User: The target is a phage integrase from Enterobacterales, possibly a single domain of it.

Target sequence: MFVGYFVHIHTIDKVKCRVFILTQLNINQRQRLWALMDTHTRQPLLYPLIYLIDHLALRSSATQSASLQALKFFYEFWHQKHGVTFCFSFYSSNHNPLIAIDELTAFFHYLENTHLYVPALTIRSTTQTTPQRCTNIRHVHSVIRFIRYLINTYISPRYIDGTPKELTRLATQLTGRLSIHKAEFPYSYPFSSDEQWHDP

Starting minibinder: GLSEDQKEALNGLKSEFAVAALASIMLAQAFKYAGEEEARRNFEEIKAIIREKFPEELAEELVEALEGFFEQFKPFFNLLRQ

Here is the predicted structure of the unmutated complex.
Amino acid sequence: MFVGYFVHIHTIDKVKCRVFILTQLNINQRQRLWALMDTHTRQPLLYPLIYLIDHLALRSSATQSASLQALKFFYEFWHQKHGVTFCFSFYSSNHNPLIAIDELTAFFHYLENTHLYVPALTIRSTTQTTPQRCTNIRHVHSVIRFIRYLINTYISPRYIDGTPKELTRLATQLTGRLSIHKAEFPYSYPFSSDEQWHDP
Amino acid sequence: GLSEDQKEALNGLKSEFAVAALASIMLAQAFKYAGEEEARRNFEEIKAIIREKFPEELAEELVEALEGFFEQFKPFFNLLRQ
């Protein structure tokens, strides 16, 4: 079922060249806020906006900008690979977080290939830890936190038929699958790769 | 309606992208904390500010984009009220 505005966004979403920008808003001397904008529609990207307001707004400006920068790269990757925004894909999948979880490895390779998606490429292996690889791993972790937020928000009776017990089991399974992917991207800190910085 | 601090923040921005970003955030926050009716009242004030700040053609393009944003995202903004 199409909502009139959603049909309009779908048409715009197929534009061959898409540019997303991270915009800093200096509301006053003490309030700084970041927004991830779609320059084509002149609108914030929906799910990053929800994530910002519900979760990131409580974090420092530096954490906001780093998280949204990673999401900008994820949206660029998604558009290069799928020809649409992640907003369209996630909405169209009835908020199925597996579509994002299953793309984490491809996203990491996109970052390692200087932000270029190459279909059917044999995975290049490097054992060397570099400043760029460390940065790319931080971006993947930021996207993982975003996906965890999506799981916690959209695995609910509002979106999915199921009893509370069934939905809890599904959310646990998805979170577990996400944790397996997270373990494939260890931090490159010399003193710890298994350290957790943020507990719920 | 918009607070004086909110009006001042919008009027202090010069870029159409910055205005669109802040307006969208303000509308989403109004939905979260005050509900759709207050968000709509705030939106009327936001449209007035945009029309005053920008030439008519650009102002109406921005208003149209924000109307589309408001209507499409209304169910998702209600989710923010949790």

Nothing here is measured; all structures and effects on binding are computed predictions.

The first candidate is L22M, in binder helix 2, where leucine rests against target L25 and I27. Does it undermine what the starting baseline does well?

Reply: No, it is predicted to keep pace. M22 meets the same residues, so one hydrophobic chain seems to stand in for another. The baseline keeps L22.

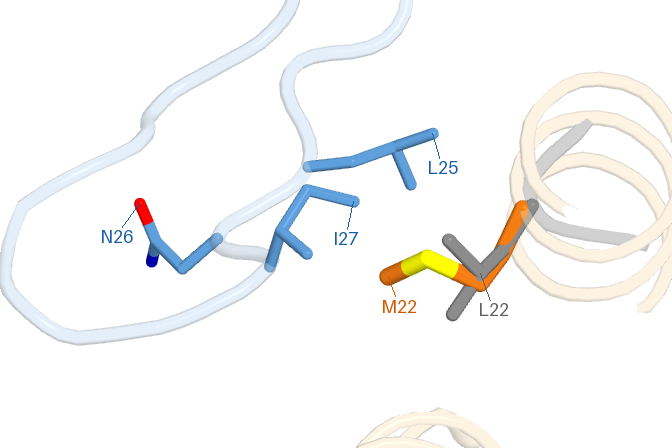
Binder edit L22M, with the old side chain gray, the new one orange and target L25, N26 and I27 blue. Each close-up shows one of several predicted models, with close polar atoms joined by dashes; the description keeps to bonds found in a majority of the models.

User: What is the verdict on L22Y, replacing that same leucine beside target L25 and I27?

Reply: Beneficial in the prediction, so Y22 enters the baseline. It keeps those partners, although binder Q72 loses touch with target Y5 and binder L79 stops leaning on target R158. A broad ring may cover the hydrophobic patch more fully.

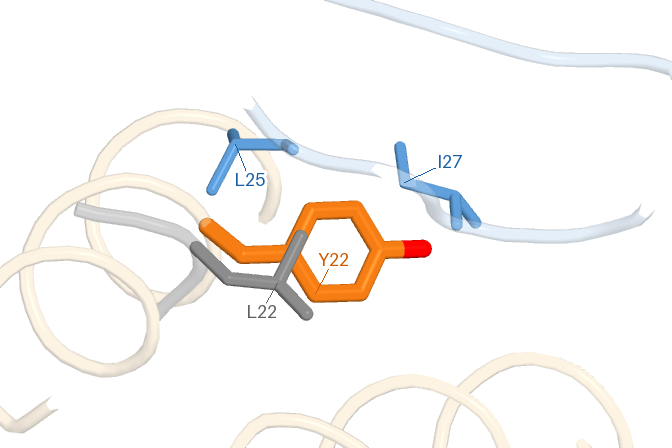
L22Y beside target L25 and I27.

User: Binder F76, in helix 4, lies among target L46, Y47, Y91, H95 and Y154. Would binding suffer with F76H?

Reply: Yes, predicted binding suffers, and F76 stays. H76 touches target L46, I50 and Y154 and hydrogen-bonds to Y154, but gives up Y47, Y91 and H95. The bond probably cannot repay putting a smaller, more polar ring in largely hydrophobic surroundings.

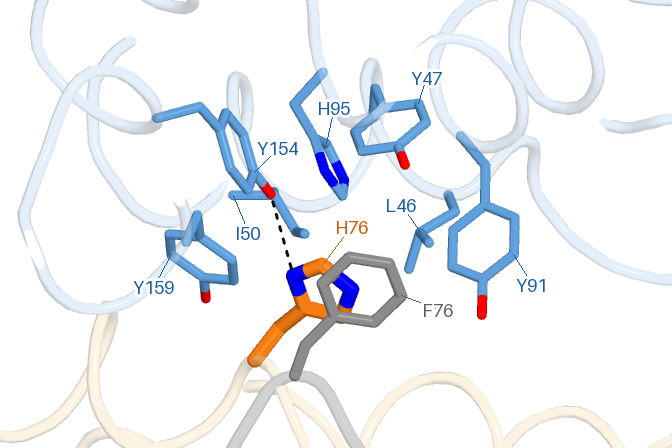
F76H among target L46, Y47, I50, Y91, H95 and Y154.

User: Binder L80, in helix 4, only grazes target Y159. Would L80W bind better or worse than the baseline?

Reply: Better, by prediction, and W80 is carried forward. It lies against target I50, I53 and D54 and hydrogen-bonds to D54. Tryptophan likely suits this spot by pairing a wide nonpolar face for the isoleucines with a ring NH that can donate to aspartate.

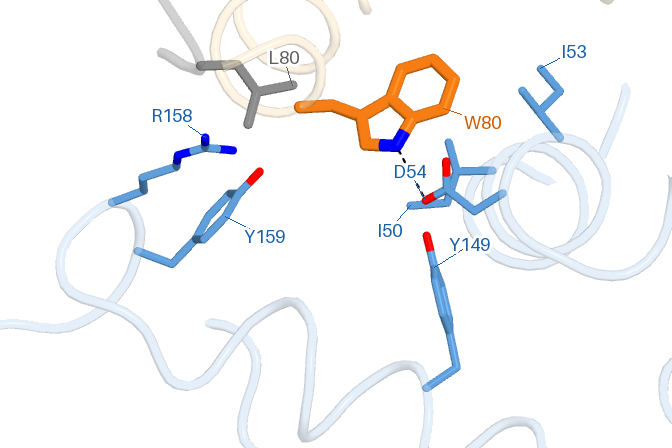
L80W near target I50, I53, D54 and Y159, with the old binder laid onto the new pose.

User: How does W80M affect the favourability of binding, given the tryptophan's contacts with target I50, I53 and D54?

Reply: Predicted favourability drops sharply, so W80 remains. M80 still reaches target I50 and D54, but loses I53 and the hydrogen bond. A thin, flexible chain with no donor apparently cannot replace the ring.

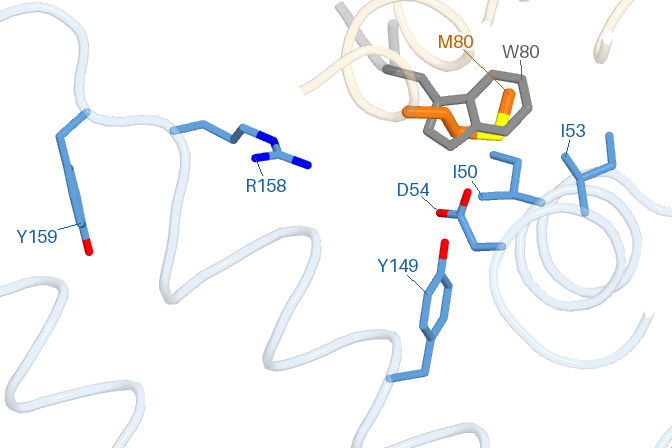
W80M alongside target I50, I53 and D54.

User: Binder Y22 covers target L25 and I27. Should I worry that Y22T might wreck binding?

Reply: Yes, binding is predicted to be far worse, and Y22 stays. T22 only brushes target L25 and N26, and the binder shifts, bringing its I25 against target I27. Threonine is probably too short to span the patch.

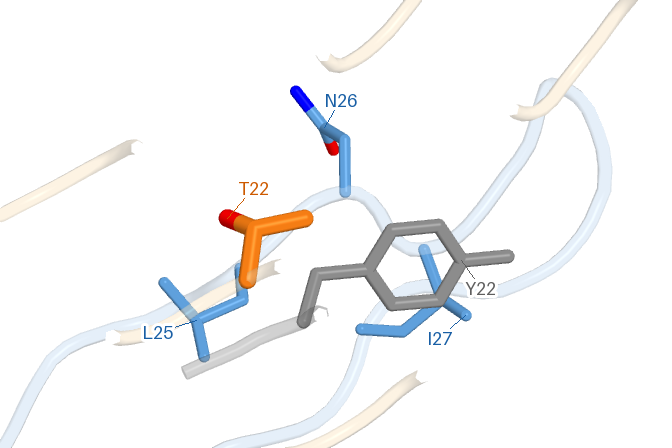
Y22T next to target L25, N26 and I27.

User: Binder F73, in helix 4, touches target Y5 and L46. Does F73L undermine the baseline?

Reply: Yes, it weakens predicted binding and is set aside. L73 loses target Y5 and scarcely reaches L46, while binder F76 also parts from L46. Looser packing around that target leucine may be the cost.

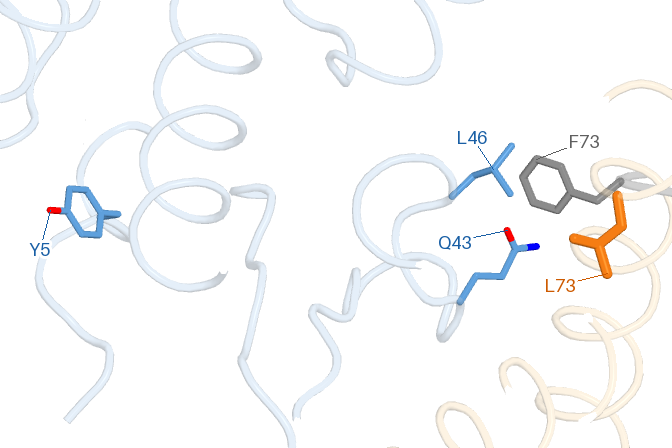
F73L with target Y5, Q43 and L46.

User: Binder F17, in helix 2, sits against target I21, T39 and R42. What is the verdict on F17Y?

Reply: Neutral, as modelled, so the baseline keeps F17. Y17 has the same neighbours, suggesting that the ring does the work and the hydroxyl adds little.

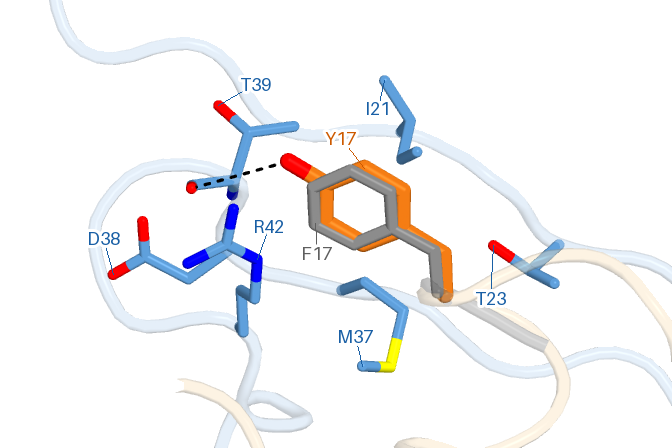
F17Y near target I21, T39 and R42.

User: Binder Q72, in helix 4, contacts target Y5. If it became threonine, Q72T, would binding suffer?

Reply: No, it is expected to hold steady, and Q72 stays. T72 has no lasting contact with the target, which suggests that reaching Y5 from here matters little.

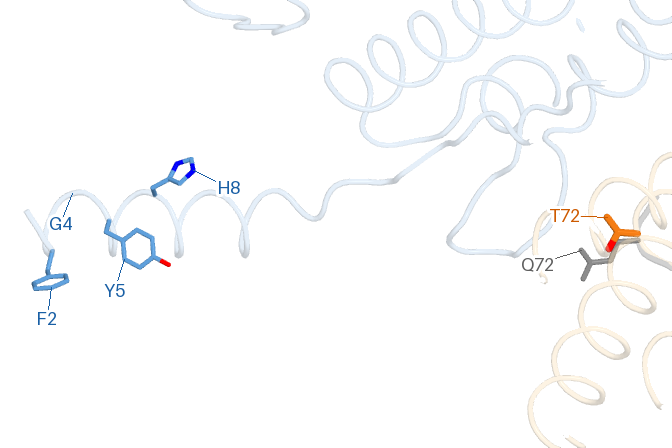
Q72T with target F2, G4, Y5 and H8.

User: Binder L13, in a loop, leans on target L25. Would the L13A candidate bind better or worse?

Reply: Far worse, according to the prediction, so L13 is kept. A13 makes no stable target contact, and binder A9 loses target I27. The leucine likely helps binder Y22 enclose this hydrophobic patch, which a methyl group cannot reach from the loop.

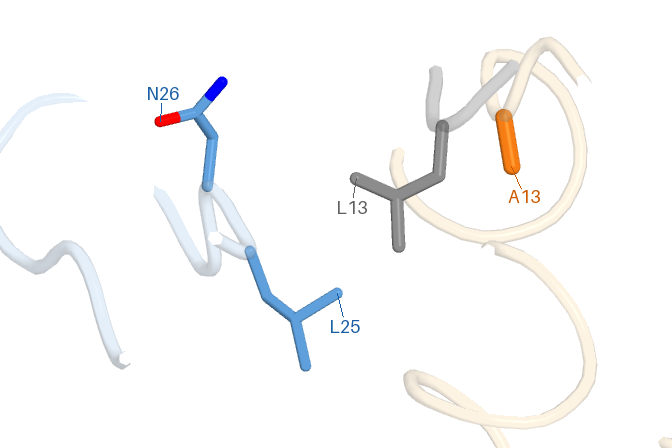
L13A beside target L25 and N26.

User: Binder L79, in helix 4, touches target Y159 and makes a backbone hydrogen bond to target R158. What does L79Y do to the favourability of binding?

Reply: Computed favourability is about the same, and L79 stays. Y79 holds neither contact steadily, so these interactions seem dispensable.

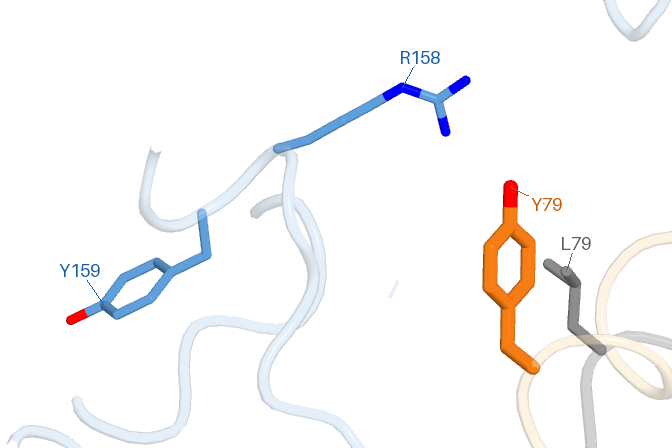
L79Y near target R158 and Y159.

User: W80I replaces the binder ring that meets target I50 and I53 and bonds to D54. Is that cause for worry?

Reply: Yes, predicted binding worsens, and W80 is retained. I80 reaches only target I50, so hydrophobicity without tryptophan's reach and donor appears insufficient. The contacts do not explain why isoleucine costs less than methionine.

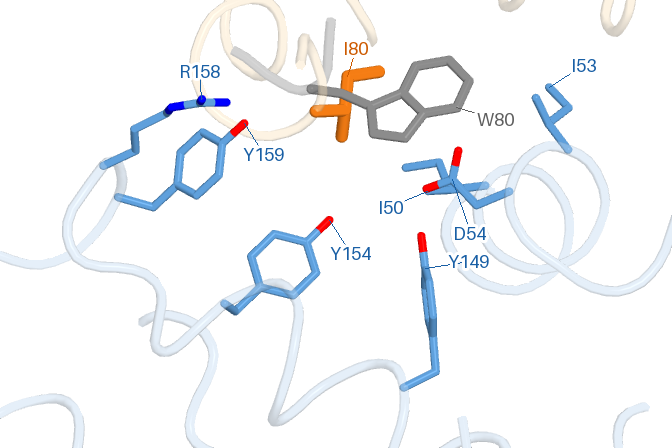
W80I with target I50, I53 and D54.

User: Does L79A undermine the baseline, where that leucine contacts target Y159 and bonds through its backbone to R158?

Reply: No, it keeps pace in the prediction, and the baseline is unchanged. A79 preserves both interactions, and binder Q82 settles against target R158. With alanine and tyrosine both tolerated, side-chain size seems unimportant here.

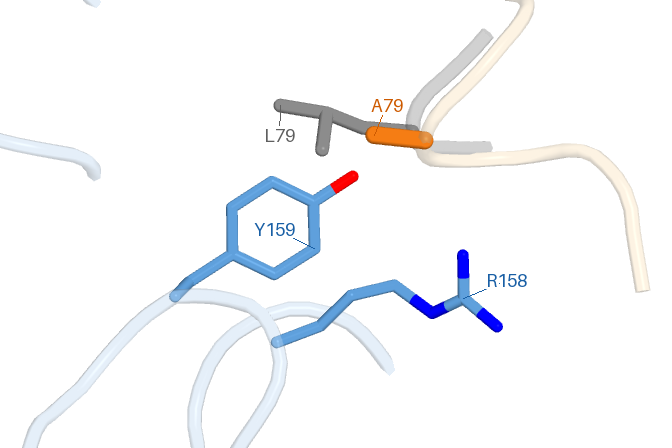
L79A beside target R158 and Y159.

User: Binder Q29, in helix 2, rests on target I53. How does Q29I fare?

Reply: The predicted effect is neutral, so Q29 remains. I29 also meets target I53, and the extra hydrophobicity brings no new partner, which may be why nothing is gained.

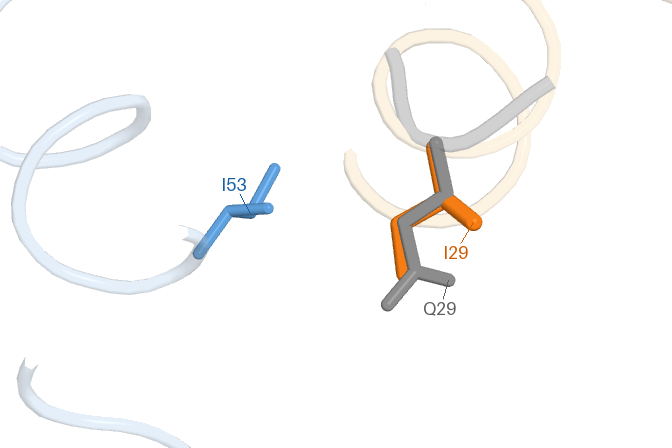
Q29I next to target I53.

User: Binder Q82, in the terminal loop, makes a backbone hydrogen bond to target R158. Would Q82Y hurt binding?

Reply: No, modelled binding stays about level, and Q82 is kept. Y82 retains the bond and also lies against R158, while binder F76 loses target I50 and Y154. These changes may offset each other, or the chain end may simply matter little.

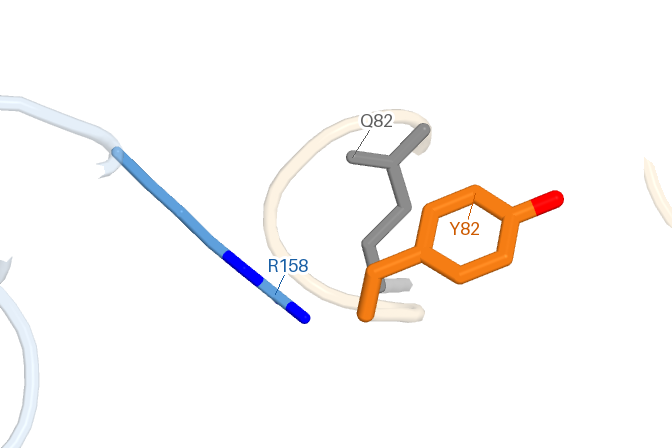
Q82Y alongside target R158.

User: Would Y22K, replacing the binder ring over target L25 and I27, bind better or worse than the baseline?

Reply: Much worse, the prediction says, so Y22 stays. K22 hydrogen-bonds to the backbone of target N26 but abandons L25 and I27. Lysine has the length that threonine lacks, so the position probably needs nonpolar bulk as well as reach.

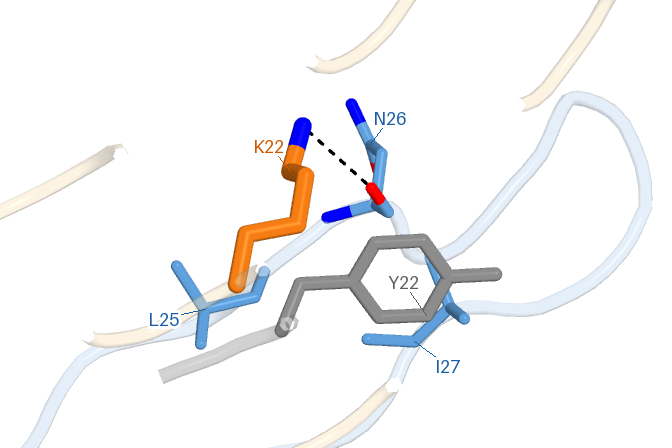
Y22K near target L25, N26 and I27.

User: How is the favourability of binding affected by F73N, where the binder's phenylalanine meets target Y5 and L46?

Reply: It rises in the prediction, and N73 joins the baseline. N73 keeps target L46 but not Y5, and binder F69 now touches L46 too. Since F73L loosens contact with that leucine, packing around it may matter more than a ring at 73, though the contacts do not show why asparagine encourages this.

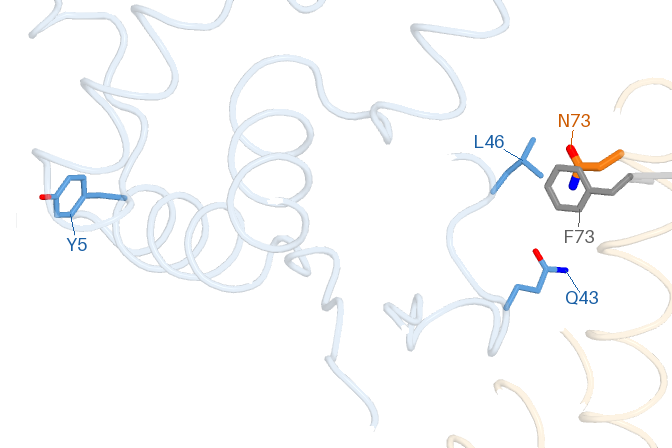
F73N with target Y5, Q43 and L46.

User: Binder A21, in helix 2, nestles against target L25 and M37. Should I fear for binding with A21W?

Reply: Yes, it is predicted to worsen, so A21 stays. W21 keeps those partners and adds target W34, A35, L36, P44, L49 and L52. However, binder F17 loses target I21 and R42, and binder Y22 loses target L25. The bulky ring probably makes room by displacing its neighbours.

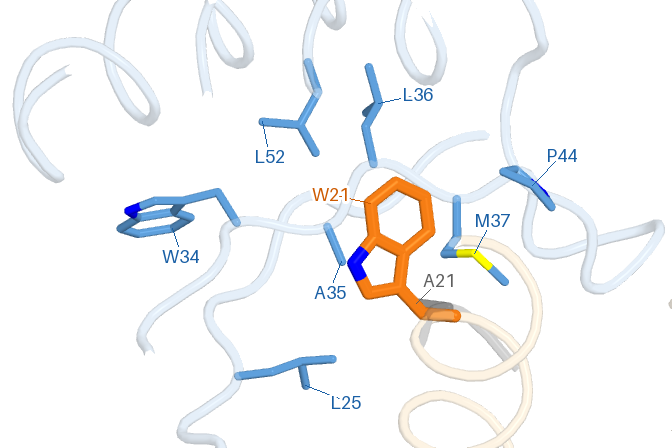
A21W among target L25, W34, A35, L36, M37, P44 and L52.

User: Which design ranks best overall?

Reply: The one carrying L22Y, F73N and L80W. It is predicted to bind far better than the start, with a confidently modelled interface.

Final sequence: GLSEDQKEALNGLKSEFAVAAYASIMLAQAFKYAGEEEARRNFEEIKAIIREKFPEELAEELVEALEGFFEQNKPFFNLWRQ

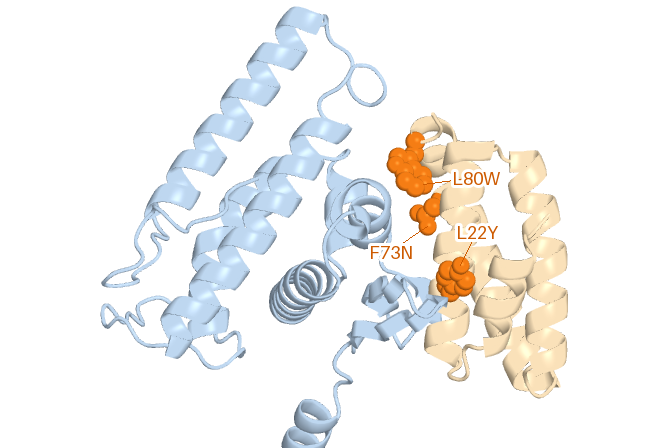
The whole final complex, with the target pale blue, the binder pale orange and the side chains changed by L22Y, F73N and L80W as orange spheres.

User: What does this target want from a binder?

Reply: The predictions favor covering two hydrophobic regions. At target L25 and I27, they favor a leucine at binder position 13 and a broad ring at 22, where tyrosine outranks leucine and methionine only matches leucine. Nearby, position 21 does better small, and 17 accepts phenylalanine or tyrosine.

Along the target helix bearing L46, I50, I53 and D54, they favor phenylalanine at binder position 76 and tryptophan at 80, which supplies both nonpolar surface and a hydrogen bond. Asparagine is the best residue tried at 73. The modelled interface also has salt bridges from binder E16 and E61 to target R42 and from binder K32 to target D54, though no candidate tests them.

The edits tried at binder positions 29, 72, 79 and 82 make little predicted difference. The largest predicted losses come from trimming L13 to alanine, putting a short polar or charged residue at 22, and replacing W80 with methionine. Histidine at 76, leucine at 73 and isoleucine at 80 are also disfavored, as is tryptophan at 21, whose added contacts come with losses for its neighbours.